A surface crowded with lysine and arginine poses an awkward chemical problem. Their side chains are long, flexible and well hydrated, so a binder must pay for holding them still and for displacing their water. The target here, the protein with UniProt accession Q0ATU2, presented such a surface to an antibody Fv.

Target sequence: MLDKKARIRTSREYRNVFEKGKRLSGRFLIIYYVENALDNNRFGFITNKKIGMAVIRNRIKRQLRAIVREYQGQVKNKHDIVLVARAGIGKSSFEGMEKDYIAIMKKAGLFARNANKID

Starting heavy and light chains: VH: QVQLVQSGAEVKKPGASVKVSCKASGYTFTSYDINWVRQATGQGLEWMGWMNPNSGNTGYAQKFQGRVTMTRNTSISTAYMELSSLRSEDTAVYYCARDLGYDSGDFYFDYWGQGTTVTVSS VL: QSVLTQPPSVSAAPGQKVTISCSGSSSNIGNNYVSWYQQLPGTAPKLLIYDNNKRPSGIPDRFSGSKSGTSATLGITGLQTGDEADYYCGTWDSSLSAGYVFGGGTKLTVL

In silico complex, binder last:
């Protein structure tokens, strides 16, 4: 579970990222990201009704949080980052989501070091 | 109904560039990615890359990095693929294809253009 | 050189059944959804199956898809002469050179 300080919590915080941030799309995910004035990163997660029922959306959010937690130590600090699940993500594997996240974060220049794992 | 209509056939010399257009109709152009796929005569399908018409973001297959540029003009719902430093191996039919993008299910190509034949000969 | 392996050709008589295999790896078929495309002679490809086993509107139920492990299969029953085409599997490959990959294609002949 992400620390409370590492979470985007308010509608205003989300809106700031969407309005001022950069956008990159992967196969299963879209990220929006902007520099913040804090000494840490904050993450937000969006799943809409087109993904599926609430059980499915909650599973996807848990999986994305686990992925972000695994790599958060390698993310360049001082960024607000919102992950938006694309409609087809509910049919993806955990590994597929993870590799998509890694690819997008590398493409965005948000990793401080190479975060590739095996394979 | 959804249509992707491509520009006409091209004949080019080695070293030149080609730019193929793909005009979309029957849907919201900015809601779906456009992909480019080519097929040499008697050969299989080869994916070249994707382009998001809303942001202009792209992802190119490694083989085409540095030679391909995918763009769009959202005001006329048209996508473009430009391939530079042409060689005989680039002779193929080039297709644009819509993938399901942000609003849709998994990534697959549900509608295809009619194809554009590009011939590279000396 | 196709990342996904398909037989180069298959054939069967009208009214018969045929299957077309597509073999890949964990980075593609194993962890991603598979689609199938039909290409009739001289035409653009057409989506036949998506999400491993679903048919778009207008595709008859004699076309079916399945996936097991790192392999996918297209099934066609009640073969018609109009089914003579090339068939391609396709999926996302999540390896470091991430991108979409197609099988090498299978030519179906209806004899």
């Amino acid at each position: 579970m992400l620390d409370k300080k590492a979470r985007i919590r308010t509608s205003r915080e989300y809106r700031n990222v969407f309005e001022k941030g950069k956008r990159l799309s992967g196969r299963f995910l879209i990220i929006y990201y902007v520099e913040n004035a804090l000494d840490n990163n904050r993450f937000g997660f969006i799943t809409n009704k087109k993904i599926g029922m609430a059980v499915i959306r909650n599973r996807i959010k848990r999986q994305l949080r686990a992925i972000v937690r695994e790599y958060q130590g390698q993310v360049k600090n001082k960024h607000d980052i919102v992950l938006v699940a694309r409609a087809g993500i509910g049919k993806s594997s955990f590994e597929g989501m993870e590799k998509d996240y890694i690819a997008i974060m590398k493409k965005a220049g948000l990793f401080a070091r190479n975060a590739n794992k095996i394979d | 109904q959804v249509q992707l209509v491509q520009s006409g056939a091209e004949v080019k010399k080695p070293g030149a560039s080609v730019k193929v257009s793909c005009k979309a109709s029957g849907y919201t152009f900015t809601s779906y990615d456009i992909n480019w796929v080519r097929q040499a005569t008697g050969q299989g399908l080869e994916w070249m890359g994707w382009m998001n018409p809303n942001s202009g973001n792209t992802g190119y297959a490694q083989k085409f990095q540095g030679r391909v540029t995918m763009t769009r003009n959202t005001s006329i719902s048209t996508a473009y693929m430009e391939l530079s430093s042409l060689r005989s191996e680039d002779t193929a039919v080039y297709y644009c294809a819509r993938d399901l993008g942000y609003d849709s299910g998994d990534f697959y190509f549900d509608y295809w253009g009619q194809g554009t034949t590009v011939t590279v000969s000396s | 050189q196709s990342v996904l392996t398909q037989p180069p050709s298959v054939s069967a008589a009208p009214g018969q059944k045929v299957t077309i295999s597509c073999s890949g790896s964990s980075s593609n078929i194993g962890n991603n959804y598979v689609s199938w495309y039909q290409q009739l002679p001289g035409t653009a490809p057409k989506l036949l199956i998506y999400d491993n086993n679903k048919r778009p509107s207008g595709i008859p139920d004699r076309f079916s898809g399945s996936k097991s492990g790192t392999s996918a299969t297209l099934g066609i029953t009640g073969l018609q002469t109009g089914d003579e085409a090339d068939y391609y599997c396709g999926t996302w490959d999540s390896s470091l050179s991430a991108g979409y990959v197609f099988g090498g294609g299978t030519k179906l002949t209806v004899l």

Every structure and binding effect described here was predicted by computation, not measured. Each mutant was made from the best design so far, called the reference, and compared with it. Residues are numbered sequentially along each chain, and those marked heavy or light belong to the antibody.

## Mutant 1: two aromatics to acids

Heavy F107D and light Y33E replaced rings in CDR-H3 and CDR-L1. Their original contacts were unknown, because the starting antibody had no reliable placement on the target. The prediction stayed just as poor, and the reference was kept. The mutant could not be placed either, so adding negative charge at these positions was not enough.

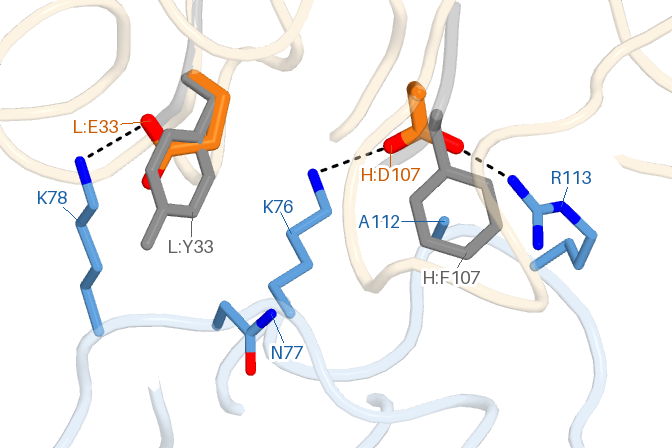
Heavy F107D and light Y33E near target Lys76, Lys78 and Arg113, with the old binder overlaid on the new pose, old side chains gray, new ones orange and target residues blue. Dashes in these pictures mark polar contacts in a single prediction; some don't hold up in repeat predictions, and the text doesn't count them.

## Mutant 2: polar swaps in three loops

Heavy N54D, N57S and D106E were combined with light N31S, again with no known starting contacts. The mutant came out far ahead in the prediction and became the reference.

A defined pose emerged, with salt bridges from heavy Asp54 to target Arg86 and from heavy Glu106 to target Lys106. Heavy Ser57 and light Ser31 hydrogen-bonded to the target backbone at Arg23 and Asn114, respectively. Well-placed acids plausibly helped anchor the antibody, although no single swap could take the credit.

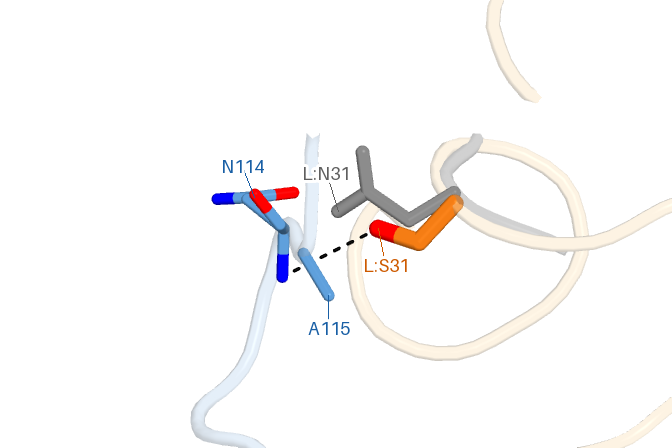
Light N31S near target Asn114 and Ala115, with the old binder overlaid on the new pose.

## Mutant 3: a ring and an acid in CDR-H2

Heavy S55Y and S57D changed two serines, the first grazing target Arg23 and Ser25, the second bonded to the Arg23 backbone. The pair was computed to be strongly unfavorable, and no reliable pose remained. Tyrosine may have been too bulky for a position so close to the target strand.

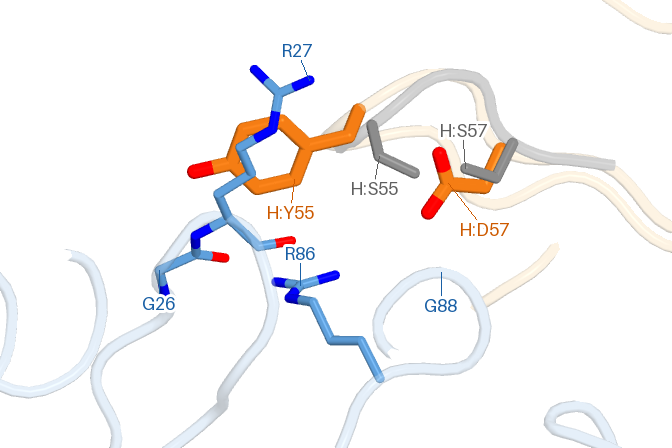
Heavy S55Y and S57D near target Arg27 and Arg86, with the old binder superposed on the new pose.

## Mutant 4: heavy positions 32 and 57

Heavy Y32W enlarged a ring that brushed target Arg27, while heavy S57D again replaced the serine bonded to target Arg23. The modelled interface deteriorated slightly.

Heavy Trp32 rested against target Arg27, and heavy Asp57 made a salt bridge with target Arg23, contacted Leu24 and hydrogen-bonded to the Ser25 backbone. These attractive-looking contacts did not explain the small setback.

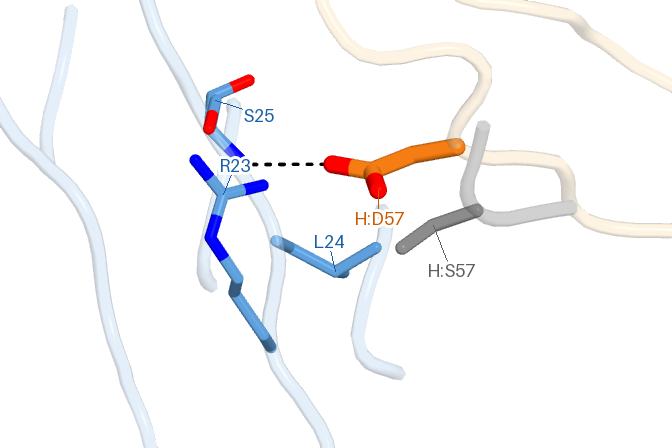
Heavy S57D beside target Arg23, Leu24 and Ser25.

## Mutant 5: heavy positions 55 and 57

Heavy S55T accompanied S57D, revisiting the serines beside target Arg23 and Ser25. Predicted binding was essentially unchanged, and the reference stood.

Heavy Thr55 kept the same glancing contacts, while heavy Asp57 met target Leu24 and the Ser25 backbone. Since this design differed from mutant 3 only at heavy position 55, the comparison implicated tyrosine in that earlier collapse.

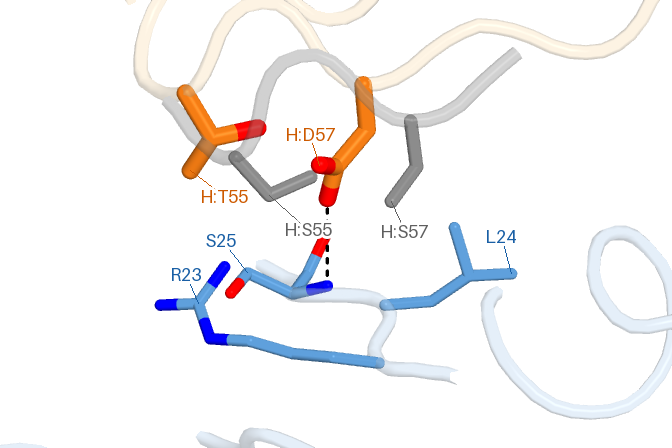
Heavy S55T and S57D beside target Arg23, Leu24 and Ser25.

## Mutant 6: heavy positions 57 and 108

Heavy S57D, at the serine bonded to target Arg23, was now paired with heavy Y108W, at a tyrosine without a lasting target contact. The modelled interface improved, and both swaps entered the reference.

Heavy Asp57 again lay against target Leu24 and bonded to the Ser25 backbone, whereas heavy Trp108 found no steady partner. A carboxylate can accept backbone hydrogen bonds and probably suited these basic surroundings. Yet S57D had brought no net gain in other combinations, so the credit belonged to the pair.

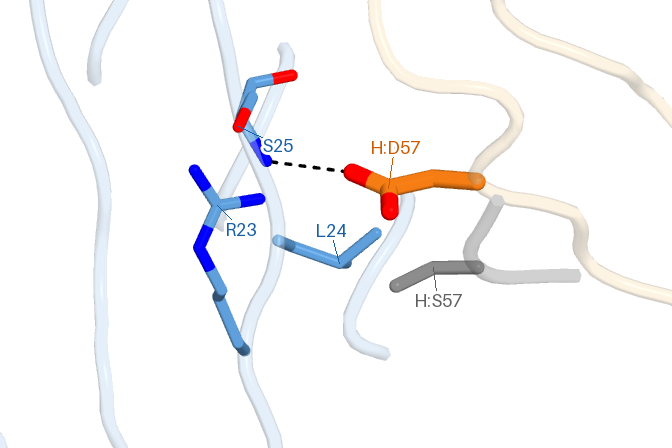
Heavy S57D alongside target Arg23, Leu24 and Ser25.

## Mutant 7: the rings of CDR-H3

Heavy Y102F removed the hydroxyl from a ring lying against target Gly26, Arg27, Ala103 and Ile104, and heavy W108Y reverted a noncontacting residue. The swaps were predicted to impair binding severely, leaving no dependable pose.

Heavy Tyr108 had supported a defined pose before, so suspicion fell on the missing hydroxyl. It may have met a polar need, although the reference showed no hydrogen bond from it to the target.

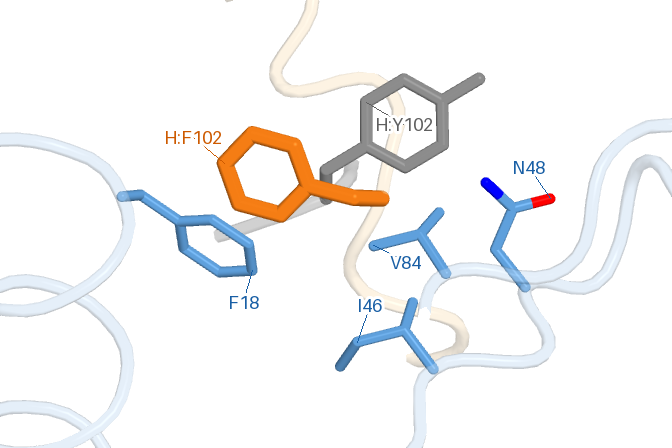
Heavy Y102F near target Phe18, Ile46, Asn48 and Val84, with the old binder overlaid on the new pose.

## Mutant 8: heavy positions 31 and 108

Heavy S31N altered a residue whose backbone bonded to target Arg27, alongside heavy W108Y outside the contact surface. The prediction was about level, so neither was retained. Heavy Asn31 made the same bond, as one might expect of an interaction that did not use the side chain.

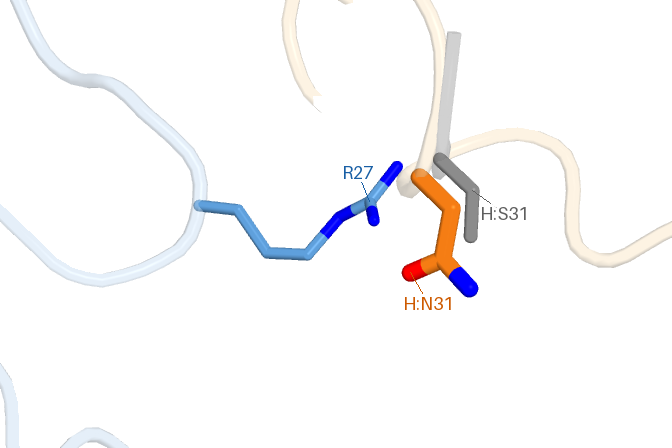
Heavy S31N beside target Arg27.

## Mutant 9: heavy positions 59 and 108

Heavy G59S and W108Y changed residues with no persistent hold on the target. The pair was computed to be roughly neutral and was set aside. Neither replacement engaged the target, and tryptophan at heavy position 108 again appeared dispensable.

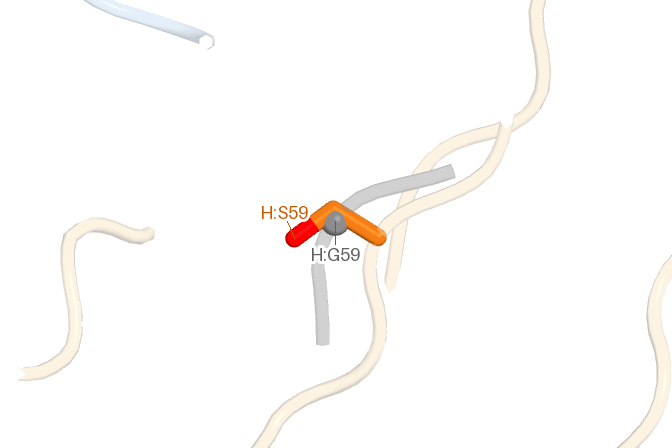
Heavy G59S, with no target residue near enough to draw.

## Mutant 10: CDR-H3 and two light loops

Heavy L100S and W108Y, both at noncontacting positions, joined light N32D and L96Y. Light Asn32 had hydrogen-bonded to target Lys106, and light Leu96 had skimmed target Lys76. This mutant came out slightly ahead in the prediction, and all four swaps were carried forward.

Light Asp32 turned the hydrogen bond into a salt bridge, while contacts at the other positions stayed alike. Charge pairing was a plausible contributor, but indirect effects of the other swaps could not be excluded.

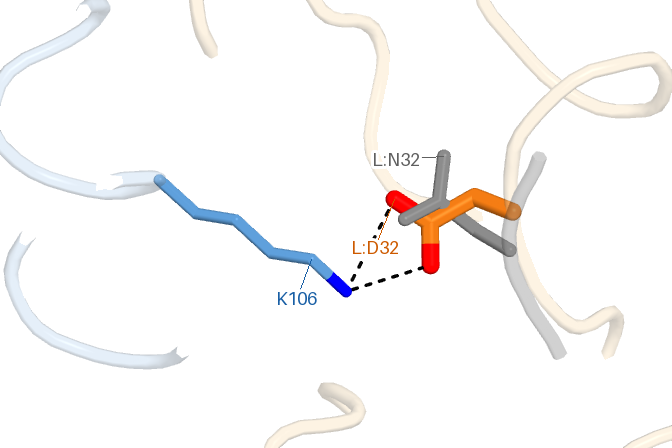
Light N32D beside target Lys106.

## Mutant 11: CDR-H3 and CDR-L1

Heavy G105E and F107M came with light S27D and S31Y. The heavy Gly105 backbone had bonded to target Lys106, heavy Phe107 had covered target Ala103, Lys106 and Lys107, and both light serines had touched target Arg113. The modelled interface was no better or worse overall, leaving the reference in place.

Light Tyr31 reached target Gln74, Ala112 and Arg113, and heavy Glu105 kept the backbone bond while adding contact with target Ile102. However, heavy Met107 retained only target Lys107, and light Asp27 lost contact. Gains and losses may have cancelled.

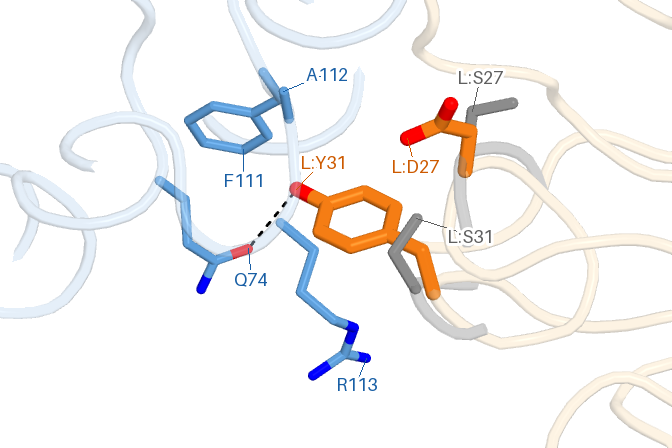
Light S31Y and S27D with target Gln74, Phe111, Ala112 and Arg113.

## Mutant 12: swaps across four loops

Light S31Y, D32N and Y96L changed residues that had, respectively, touched target Arg113, salt-bridged Lys106 and grazed Lys76. Heavy S100V and light N53E changed residues without steady partners. Together they were predicted to improve binding slightly, giving a new reference.

Light Tyr31 hydrogen-bonded to target Gln74 and nestled against it, Phe111 and Arg113. Light Asn32 returned to a hydrogen bond with target Lys106, and the other swaps added no contacts. Tyrosine's broad ring and polar tip probably suited this mixed patch, though its contribution was not isolated and mutant 11 had carried it without a net gain.

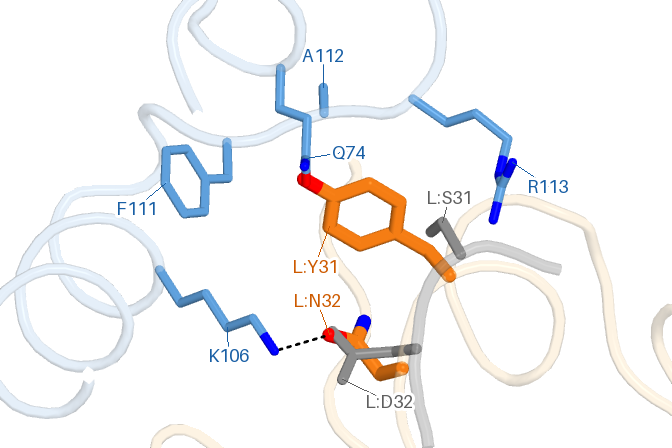
Light S31Y and D32N with target Gln74, Lys106, Phe111 and Arg113.

## Mutant 13: light position 96

Light L96W enlarged the leucine at the fringe of target Lys76. Computed binding hardly moved, and leucine stayed.

The tryptophan leaned more fully on that lysine, but light Tyr31 gave up target Gln74 while gaining bonds to the target backbone at Ala112 and Arg113. Even a single swap could apparently redistribute contacts without a net benefit.

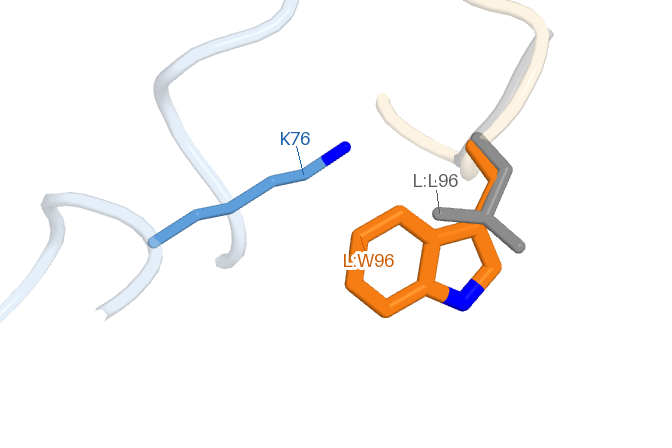
Light L96W beside target Lys76.

## Mutant 14: two aspartates and a tryptophan

Heavy Y102D replaced the ring against target Gly26, Arg27 and Ala103. With it came heavy S104W, at a serine brushing target Lys99, and light G30D, at a noncontacting glycine. The mutant fell far behind in the prediction and could not be placed reliably.

Losing heavy Tyr102 was a likely cause, consistent with mutant 7, although the added bulk or the loss of a flexible glycine could also have mattered.

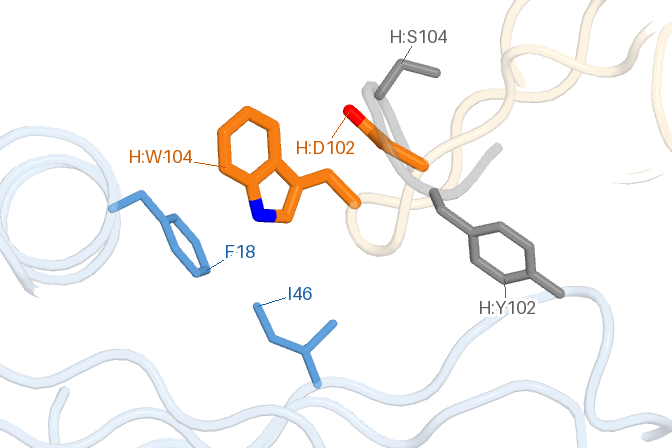
Heavy Y102D and S104W near target Phe18 and Ile46, with the old binder superposed on the new pose.

## Mutant 15: CDR-L1 and CDR-L2

Light S27D, Y33S and E53N all changed residues lacking stable target contacts in the reference. Their computed effect was negligible, and none was kept. Light Asp27 only grazed target Arg113, and the other two stayed unengaged. New hydrogen bonds elsewhere brought no net gain, perhaps because they merely replaced bonds to water.

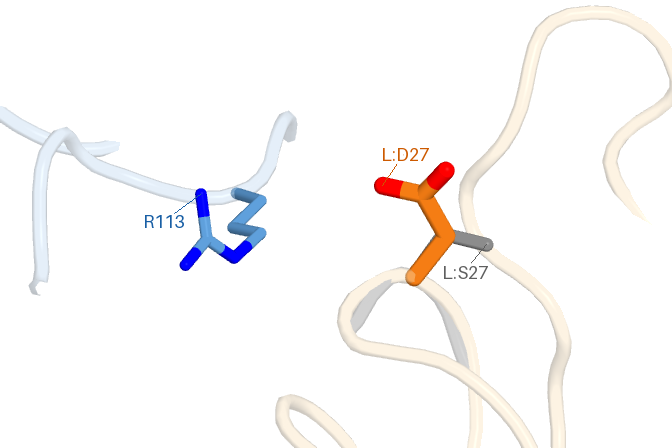
Light S27D near target Arg113.

## Mutant 16: CDR-L2 and CDR-L3

Light E53N, G99Y and Y100V likewise altered residues with no regular target partner. The combination was computed to be unfavorable.

None of the replacements engaged the target, but contacts shifted elsewhere, and light Tyr31 lost target Phe111. Direct contacts offered little explanation. The CDR-L3 swaps may have disturbed the loop's shape or its fit against the heavy chain.

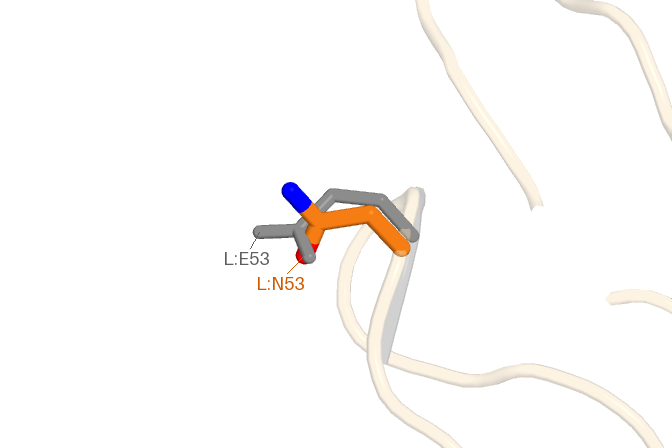
Light E53N, with no target residue close enough to show.

## Mutant 17: CDR-H2 and CDR-L2

Heavy N52T replaced an asparagine bonded to the target Ser25 backbone, together with light E53N at a noncontacting position. The modelled interface deteriorated sharply.

Heavy Thr52 only skimmed target Ser25 and Lys107. Heavy Tyr102 gained hydrogen bonds to both, but heavy Asp99 lost its salt bridge to that lysine. Since light E53N had been tolerated in mutant 15, the likelier cause was the short, branched threonine failing to stand in for an amide.

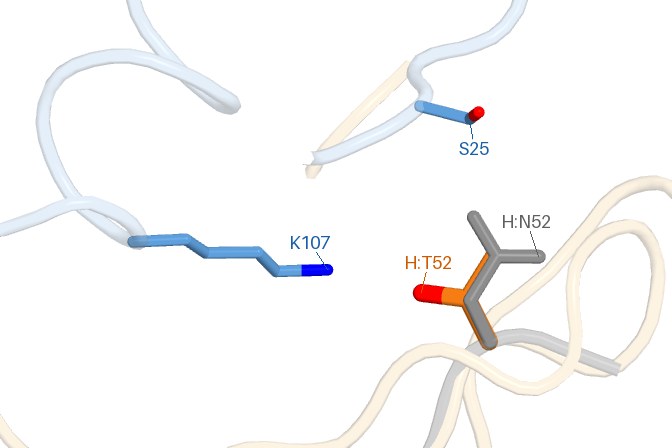
Heavy N52T with target Ser25 and Lys107.

## The resulting design

Mutant 12 was the best overall, far ahead of the start in the prediction and with a confidently modelled interface. Its net swaps were heavy N54D, N57D, L100V and D106E, and light N31Y and N53E.

Final sequences: VH: QVQLVQSGAEVKKPGASVKVSCKASGYTFTSYDINWVRQATGQGLEWMGWMNPDSGDTGYAQKFQGRVTMTRNTSISTAYMELSSLRSEDTAVYYCARDVGYDSGEFYFDYWGQGTTVTVSS VL: QSVLTQPPSVSAAPGQKVTISCSGSSSNIGYNYVSWYQQLPGTAPKLLIYDNEKRPSGIPDRFSGSKSGTSATLGITGLQTGDEADYYCGTWDSSLSAGYVFGGGTKLTVL

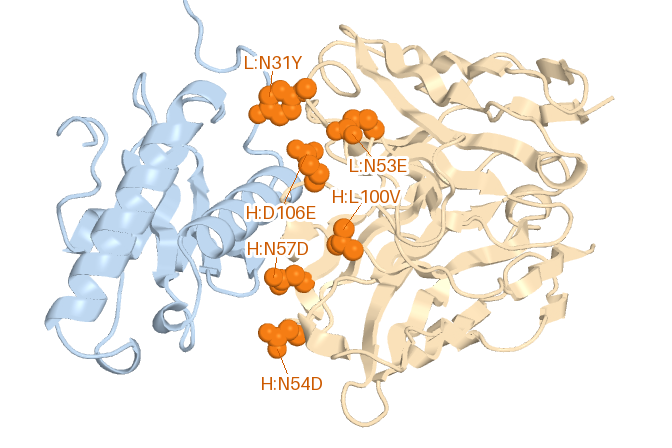
The final complex, with the target pale blue, the binder pale orange and side chains that differ from the start shown as orange spheres.

## What the target wanted

The predictions favored acids positioned to meet particular basic residues. Heavy Asp54 paired with target Arg86, heavy Asp57 with target Arg23, heavy Asp103 with target Arg27, heavy Glu106 with target Lys106, and heavy Asp33 and Asp99 with target Lys107. Heavy Asn52 and Asp57 also supplied polar groups for the target backbone at Ser25.

Aromatic side chains completed the favored interface. Heavy Trp50, heavy Phe107 and light Trp92 gathered around target Lys106 and Lys107, heavy Tyr102 lay against target Gly26, Arg27 and Ala103, and light Tyr31 covered target Gln74, Phe111 and Arg113. Several of these antibody positions were never varied, so their importance was inferred from contacts alone.

The predictions argued for keeping heavy position 55 small. With less certainty, because the swaps came in groups, they argued against replacing heavy Tyr102 or Asn52, or changing light Gly99 and Tyr100 together. Extra acids and larger rings were not reliably favored, even when they added contacts.